Mutating a nanobody against a cyclin-like domain

The target was a cyclin-like domain-containing protein from Bilateria.

Target sequence: MAGAQEKWYFTKDQLQNSPSRKCGLDADKELAYRQQAANLIQDMGQRLQVSQLCINTAIVYMHRFYAFHSFTQFHRNAIAAAALFLAAKVEEQPRKLEYVIKVAHVCLHRGEGVNALTSEQYQEQI

Starting nanobody, numbered sequentially along the chain: QVQLVESGGGSVQPGESLRLSCQASGRLSDFFAMAWYRQAPGKQRELVARIDIFGGTKYGDSAWGRFTISRDNTRNTVYLQMTSLNVEDTAVYYCNGAVVNEADIDDTTDYWGRGTQVTVSS

The predicted pose of the binder on its target:
């Protein structure tokens, strides 16, 4: 699990039988999606100028969410933004929701333009 | 060069339904939010519904409970499903897309369609 050095308190069975796996997402793709969501949270958090503790909290929220929900049903980019919004409130560094959405949009477009991955891949993630 | 083209307007009787469509020439993901506004003769343009890139919605007071905004990223189209229409819903309905400047998040630009007429009369 490629999180920001945060511990997960889930059993091996929960990881092998995740909701995403039950919905047909293979383990490699689930891991990639978890890394992509964590990276997006890190990027957004830096742009929102929230603390690294806030960013780490949001990453934990994202991983906990997907322990009970499938990536095939809840898109990782939306959950990343929601997790950061919530974490910012919990860590007493709140940001307006519209601002979080704008920052998310910018981060996703910058990645599309810089990463050789096509706009088709970006639309699939949205 | 972004273009928004509305369709689906027309004349209906009170109580009937219409679905408006707004097709973007680019991708819907280029906008951080899409919206429908309307303007009746002699009145100011008002928000009807807004949807963000994550599907969060906001409705104007006149639309609440009767209208639904949705989007289909595959078809680059935003919809406004209008039900229980009454004569006060008669207006030109405009599609709106908002773009944020990547270099300055506080700098946004609104793009507007030309509008589609909805007329509700008996």

All structures and binding effects here were computed, not measured.

The first variant, Phe32Pro, was predicted to weaken binding sharply. In the starting nanobody, this CDR1 phenylalanine lay against the target's Glu98, Lys102 and His105. With proline, the model found no convincing complex. Losing the broad aromatic ring and constraining the loop's backbone could both have contributed.

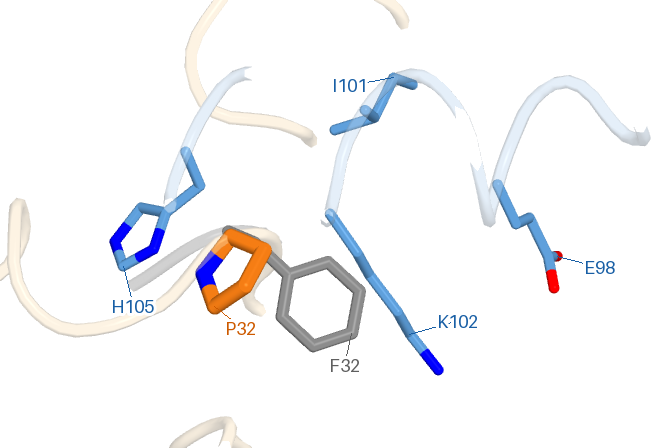
Phe32Pro by target Glu98, Ile101, Lys102 and His105, with the old side chain gray, the new one orange and the target's residues blue. Each close-up shows one of several predicted models, with close polar atoms joined by dashes; the text goes by what most predictions agree on, which may be fewer bonds.

Given Phe54Tyr and Glu102Ala together, the model expected greatly diminished binding. The nanobody's Phe54, in CDR2, had nestled against target Asn77, Ala78, Ala81 and Ala104, while its Glu102, in CDR3, touched target Val106. The variant could not be placed reliably. A hydroxyl might sit poorly among those alanines, but shortening the glutamate could also have mattered.

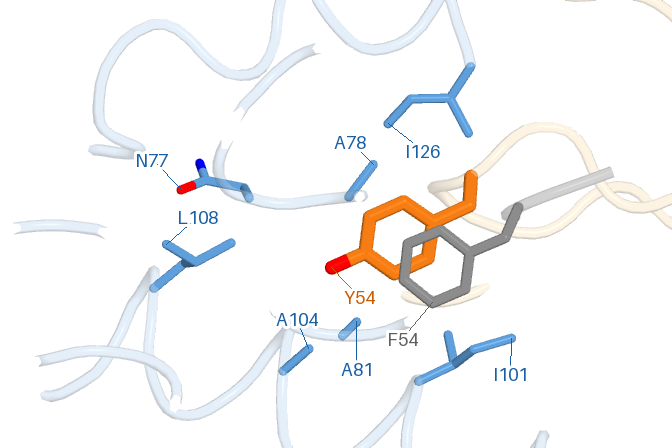
Phe54Tyr among target Asn77, Ala78, Ala81, Ile101, Ala104, Leu108 and Ile126.

Checked in silico, Phe54Leu with Val100Leu looked like a major downgrade. Leucine kept position 54 hydrophobic but gave up the flat ring, and it added bulk in CDR3, where Val100 had only grazed target Lys102, His105 and Val106. No dependable binding mode emerged, and either mutation could have been responsible.

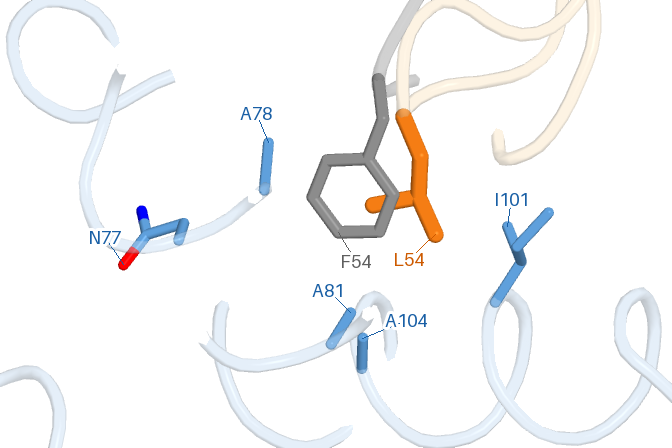
Phe54Leu, with the variant laid onto the earlier design's pose, near target Asn77, Ala78, Ala81, Ile101 and Ala104.

With Arg27Lys and Phe32Met, binding would probably have been badly compromised. Arg27, in CDR1, had formed a salt bridge with target Glu112 and rested against target Ser119. Lysine preserved the charge with a shorter reach, while methionine replaced the rigid ring at 32 with a flexible chain. Both swaps were fairly conservative, yet together they left the docking uncertain.

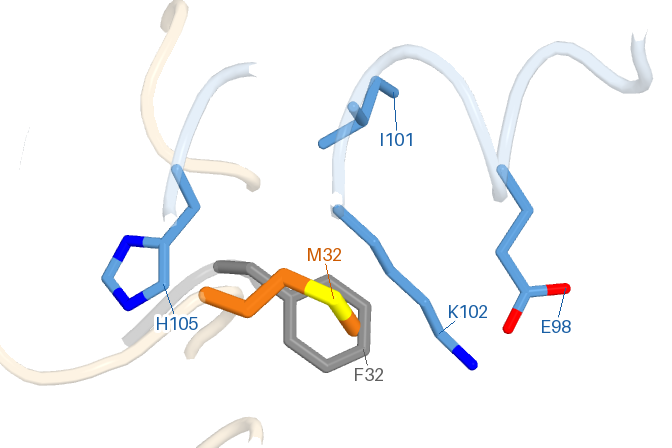
Phe32Met beside target Glu98, Ile101, Lys102 and His105.

Predicted binding by the Asp52Glu and Val100Pro variant resembled that of the incumbent, the best design so far. In CDR2, glutamate touched target Ile101 just as aspartate had. Proline sat more snugly than valine against target Lys102, His105 and Val106, but this brought no net benefit, and the starting design stayed.

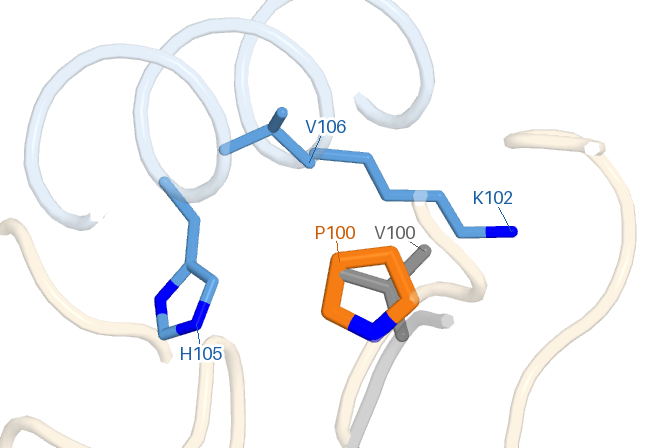
Val100Pro against target Lys102, His105 and Val106.

Under Ile53Ala and Thr57Pro, both in CDR2, predicted affinity went down steeply. Ile53 had leaned on target Ile101 and His105, whereas Thr57 had no consistent contact. The model could not settle on a complex. Alanine removed hydrophobic surface and proline may have distorted the loop, but the two effects could not be separated.

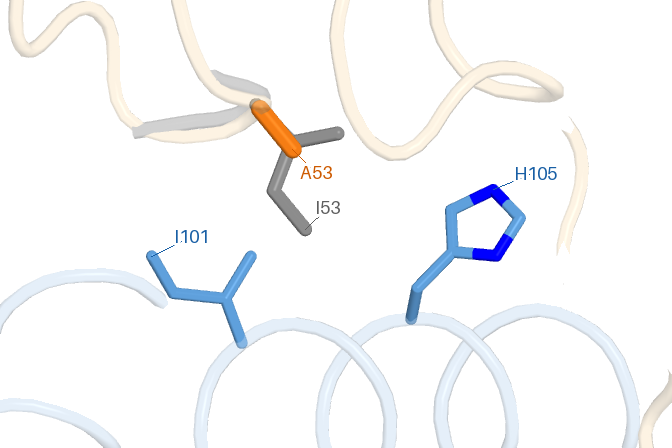
Ile53Ala, with the variant laid onto the earlier design's pose, near target Ile101 and His105.

Lys58Glu in CDR2 and Ala103Arg in CDR3 together strengthened predicted binding. Neither position held a steady contact with the target before or after, so direct contacts did not explain the gain. The nanobody did shift, bringing its Phe54 against target Leu108, which suggested an indirect benefit. Both mutations were carried forward in the new incumbent.

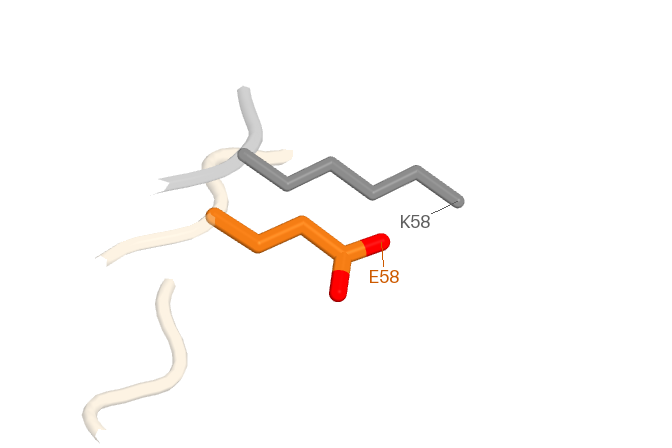
Lys58Glu, with no target residue close enough to be drawn.

Given Val100Asn, the model expected diminished binding. Valine had rested against target Lys102, and asparagine kept that contact while adding a hydrogen bond to the lysine's backbone. The nanobody moved, however: its Thr108 traded packing against that lysine for a hydrogen bond, and its Glu102 lost touch with target Val106. The new polar bonds apparently did not repay the lost packing, and valine stayed.

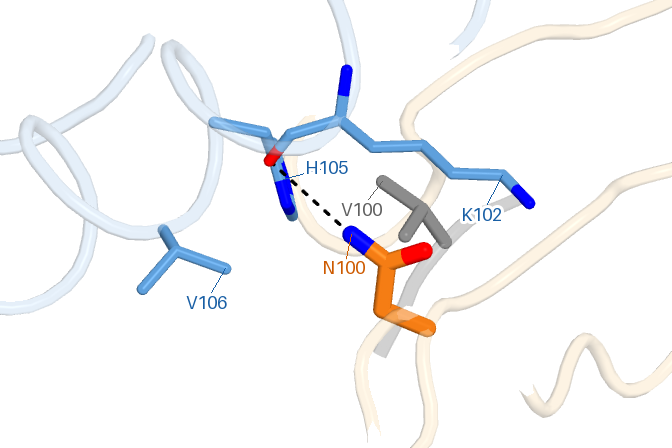
Val100Asn beside target Lys102, His105 and Val106.

In silico, Ile53Ala with Phe54Tyr looked like a severe downgrade. These neighbors had covered a largely nonpolar patch, with Ile53 on target Ile101 and His105, and Phe54 reaching from target Asn77 to Leu108. No credible complex remained. Each mutation had now fared badly with two different partners, which cast suspicion on both without isolating either.

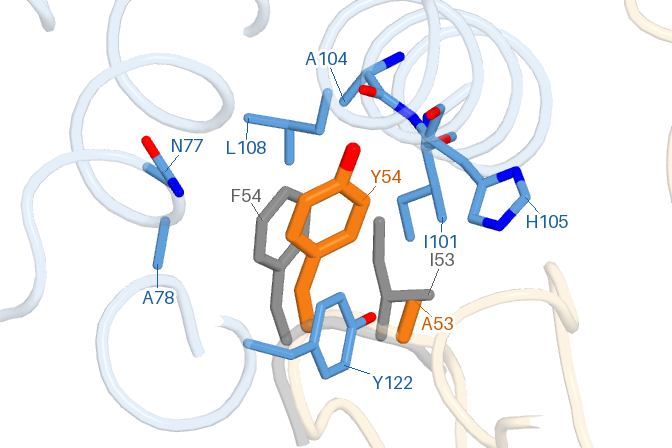
Phe54Tyr and Ile53Ala, with the variant laid onto the earlier design's pose, near target Asn77, Ala78, Ile101, Ala104, His105, Leu108 and Tyr122.

Had Phe31Leu and Val100Ile been made, binding would probably have suffered greatly. Phe31, in CDR1, had only brushed target His105, and Val100 had lain against target Lys102. The variant had no reliable placement, a large effect that these modest contacts did little to explain.

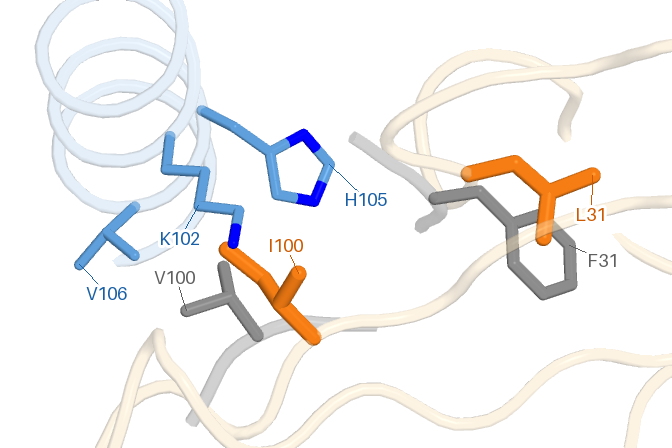
Val100Ile and Phe31Leu near target Lys102, His105 and Val106.

Computed binding by the Phe32Tyr and Glu102Leu variant surpassed that of the incumbent. As the nanobody shifted, tyrosine kept the ring's contacts with target Lys102 and His105 and also reached target Glu98, forming a hydrogen bond. Leucine retained the contact with target Val106 and added target His109, plausibly suiting that helix face better than a charged group. Both mutations were kept, with the credit undivided.

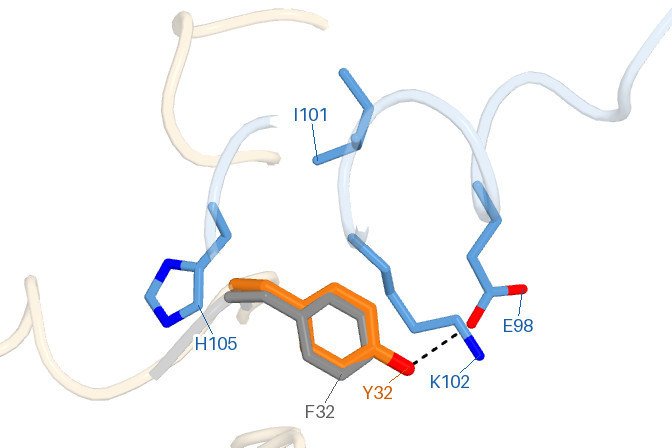
Phe32Tyr beside target Glu98, Ile101, Lys102 and His105.

Under Ser29Trp, predicted affinity went up. This CDR1 serine had offered a backbone hydrogen bond to target His109. Tryptophan preserved it, added hydrogen bonds to target His109 and Glu112, and spread across target Leu108, His109, Leu117, Tyr122, Gln125 and Ile126. The large ring seemed to fill space that serine had left empty, outweighing a new close approach between the nanobody's Asp30 and the similarly charged target Glu112. This became the incumbent.

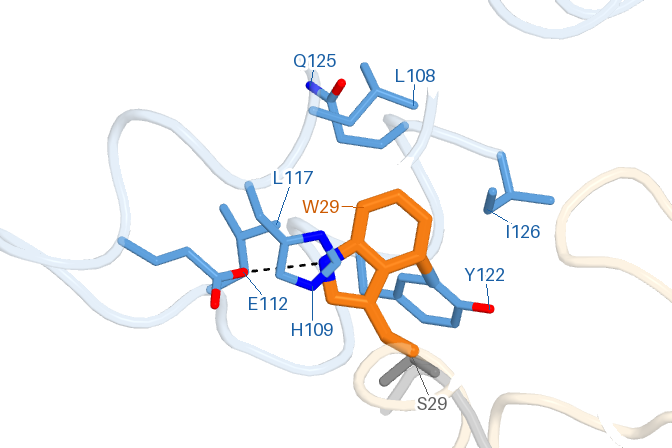
Ser29Trp among target Leu108, His109, Glu112, Leu117, Tyr122, Gln125 and Ile126.

Asp30Glu with Phe31Leu weakened predicted binding considerably. Position 30 left the vicinity of target Glu112 and skimmed target His105, while position 31 exchanged its light touch on His105 for a backbone hydrogen bond to target Tyr122. Although a few other contacts appeared, the nanobody's Trp29 lost its packing on target Leu108 and its hydrogen bonds to target His109. Unsettling the tryptophan probably cost more than easing the charge clash saved.

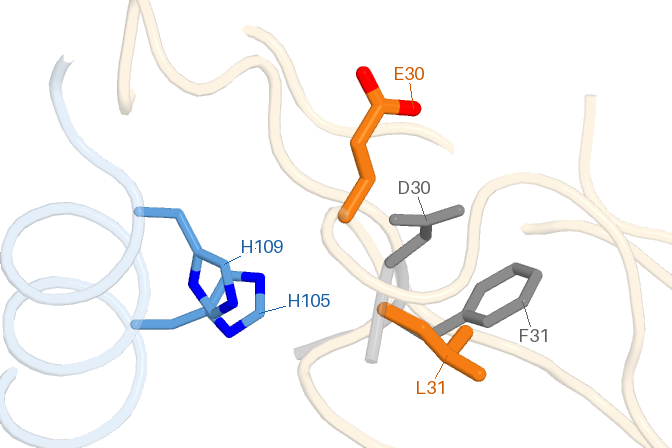
Asp30Glu and Phe31Leu near target His105 and His109.

Given Asp52Ile, the model expected much poorer binding. Isoleucine touched target Ile101 as aspartate had, and might have seemed its more natural partner. But the nanobody's Phe54 lost contact with Ile101, and its Val100 traded target Lys102 for His105, while its Ile105 picked up target Val106. Since glutamate had been tolerated at 52, an acidic or unbranched side chain may have helped keep CDR2 in shape.

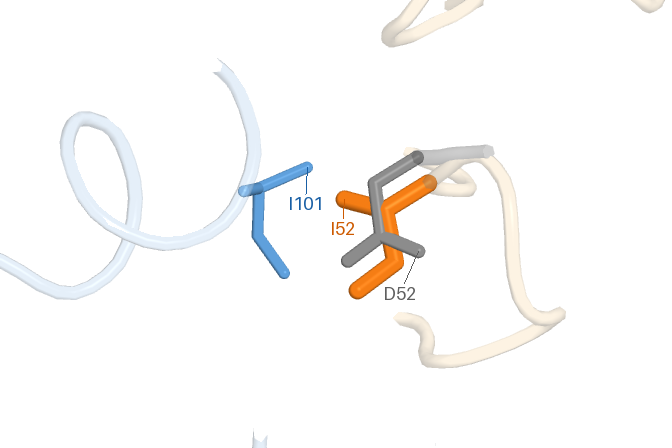
Asp52Ile beside target Ile101.

Checked alone in silico, Phe31Leu looked like a wash. Leucine brushed target His105 as lightly as phenylalanine had, and the nanobody's Ile105 gained a contact with target Val106. The incumbent stayed. This result pointed to Asp30Glu, alone or in combination, as the source of that pair's loss. It also cast suspicion on Val100Ile, though that had been tried in an earlier design.

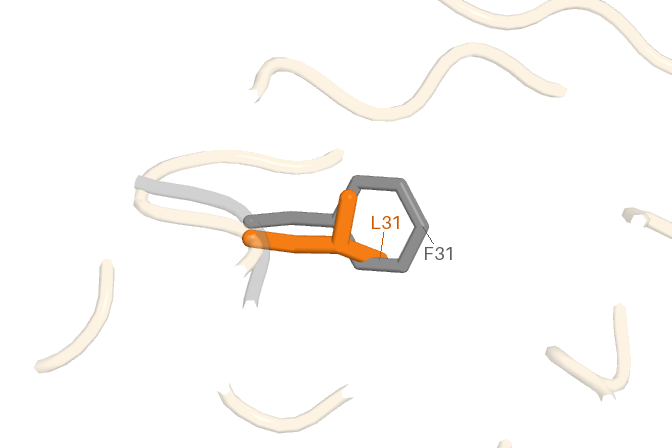
Phe31Leu, with no target residue close enough to be drawn.

With Leu28Phe and Tyr32Arg, both in CDR1, binding would probably have been heavily compromised. Leu28 had made only glancing contact with target Tyr122, while Tyr32 had lain on target Lys102 and His105. The model offered no trustworthy complex. Arginine removed the ring and put a positive charge near the lysine, although the extra bulk at 28 could also have hurt.

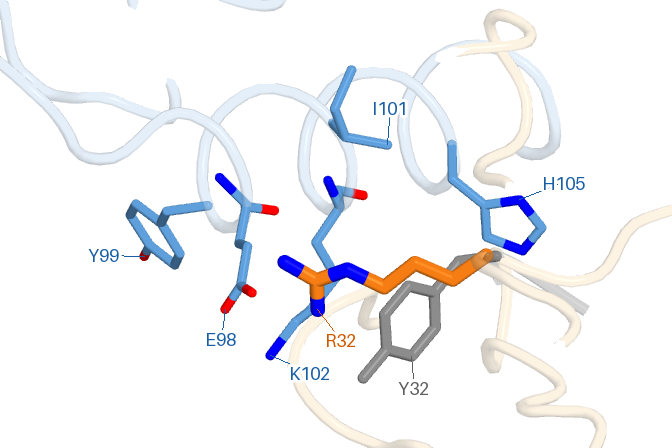
Tyr32Arg, with the variant laid onto the earlier design's pose, near target Glu98, Tyr99, Ile101, Lys102 and His105.

Modelled binding by the Trp29Ser and Ile53Ala variant trailed far behind that of the incumbent. Serine merely grazed target His105 and His109 in place of tryptophan's broad footprint, and alanine lost isoleucine's hold on His105. The nanobody shifted, and its Phe54 slipped off target Ala81. Shrinking both side chains apparently loosened CDR1 and CDR2 at once.

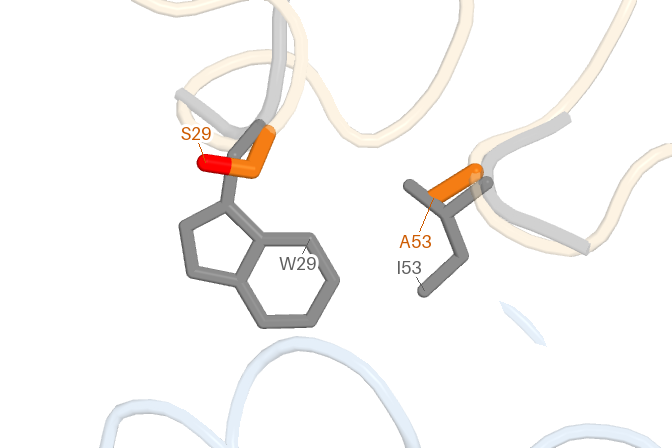
Trp29Ser and Ile53Ala, with the old binder laid onto the new pose and no target residue close enough to be drawn.

The best design overall therefore carried Ser29Trp, Phe32Tyr, Lys58Glu, Ala103Arg and Glu102Leu. It was predicted to bind far better than the starting nanobody, and its interface was modelled with confidence.

Final sequence: QVQLVESGGGSVQPGESLRLSCQASGRLWDFYAMAWYRQAPGKQRELVARIDIFGGTEYGDSAWGRFTISRDNTRNTVYLQMTSLNVEDTAVYYCNGAVVNLRDIDDTTDYWGRGTQVTVSS

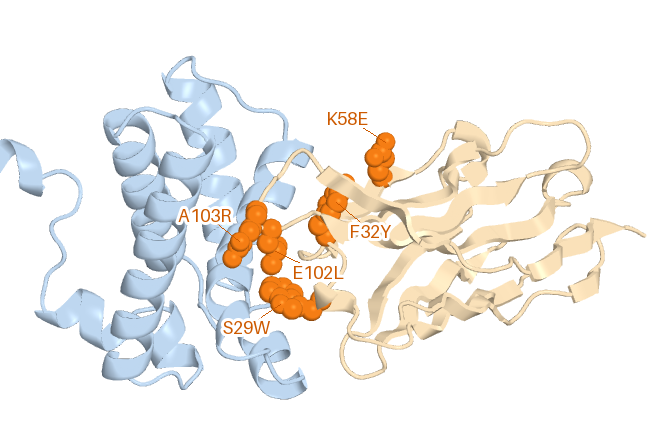
The whole final complex, with the target pale blue, the binder pale orange and side chains that differ from the start shown as orange spheres.

Against this target, the predictions favored broad packing along and beside the helix bearing its Lys102, His105 and His109. The clearest preference was for tryptophan at nanobody position 29, bridging that helix and target Leu117, Tyr122 and Ile126. They also favored an aromatic ring at 32, over target Lys102 and His105, though the tyrosine's hydrogen bond to target Glu98 did not persist in the final model. Leucine at 102 covered target Val106 and His109, and the Glu58 and Arg103 pair seemed to help indirectly.

The remaining preferences rested mostly on paired mutations. The predictions favored keeping the nanobody's Phe54 in the hollow by target Ala78, Ala81 and Ala104, its hydrophobic Ile53 on target His105, and its Arg27 paired with target Glu112. Position 52 suited an acidic residue, position 100 suited compact, nonpolar valine or proline, and position 31 accepted leucine. The changes to avoid were proline at 32, isoleucine at 52, asparagine at 100 and probably glutamate at 30, along with any that shrank the main packing residues or bought a hydrogen bond at their expense.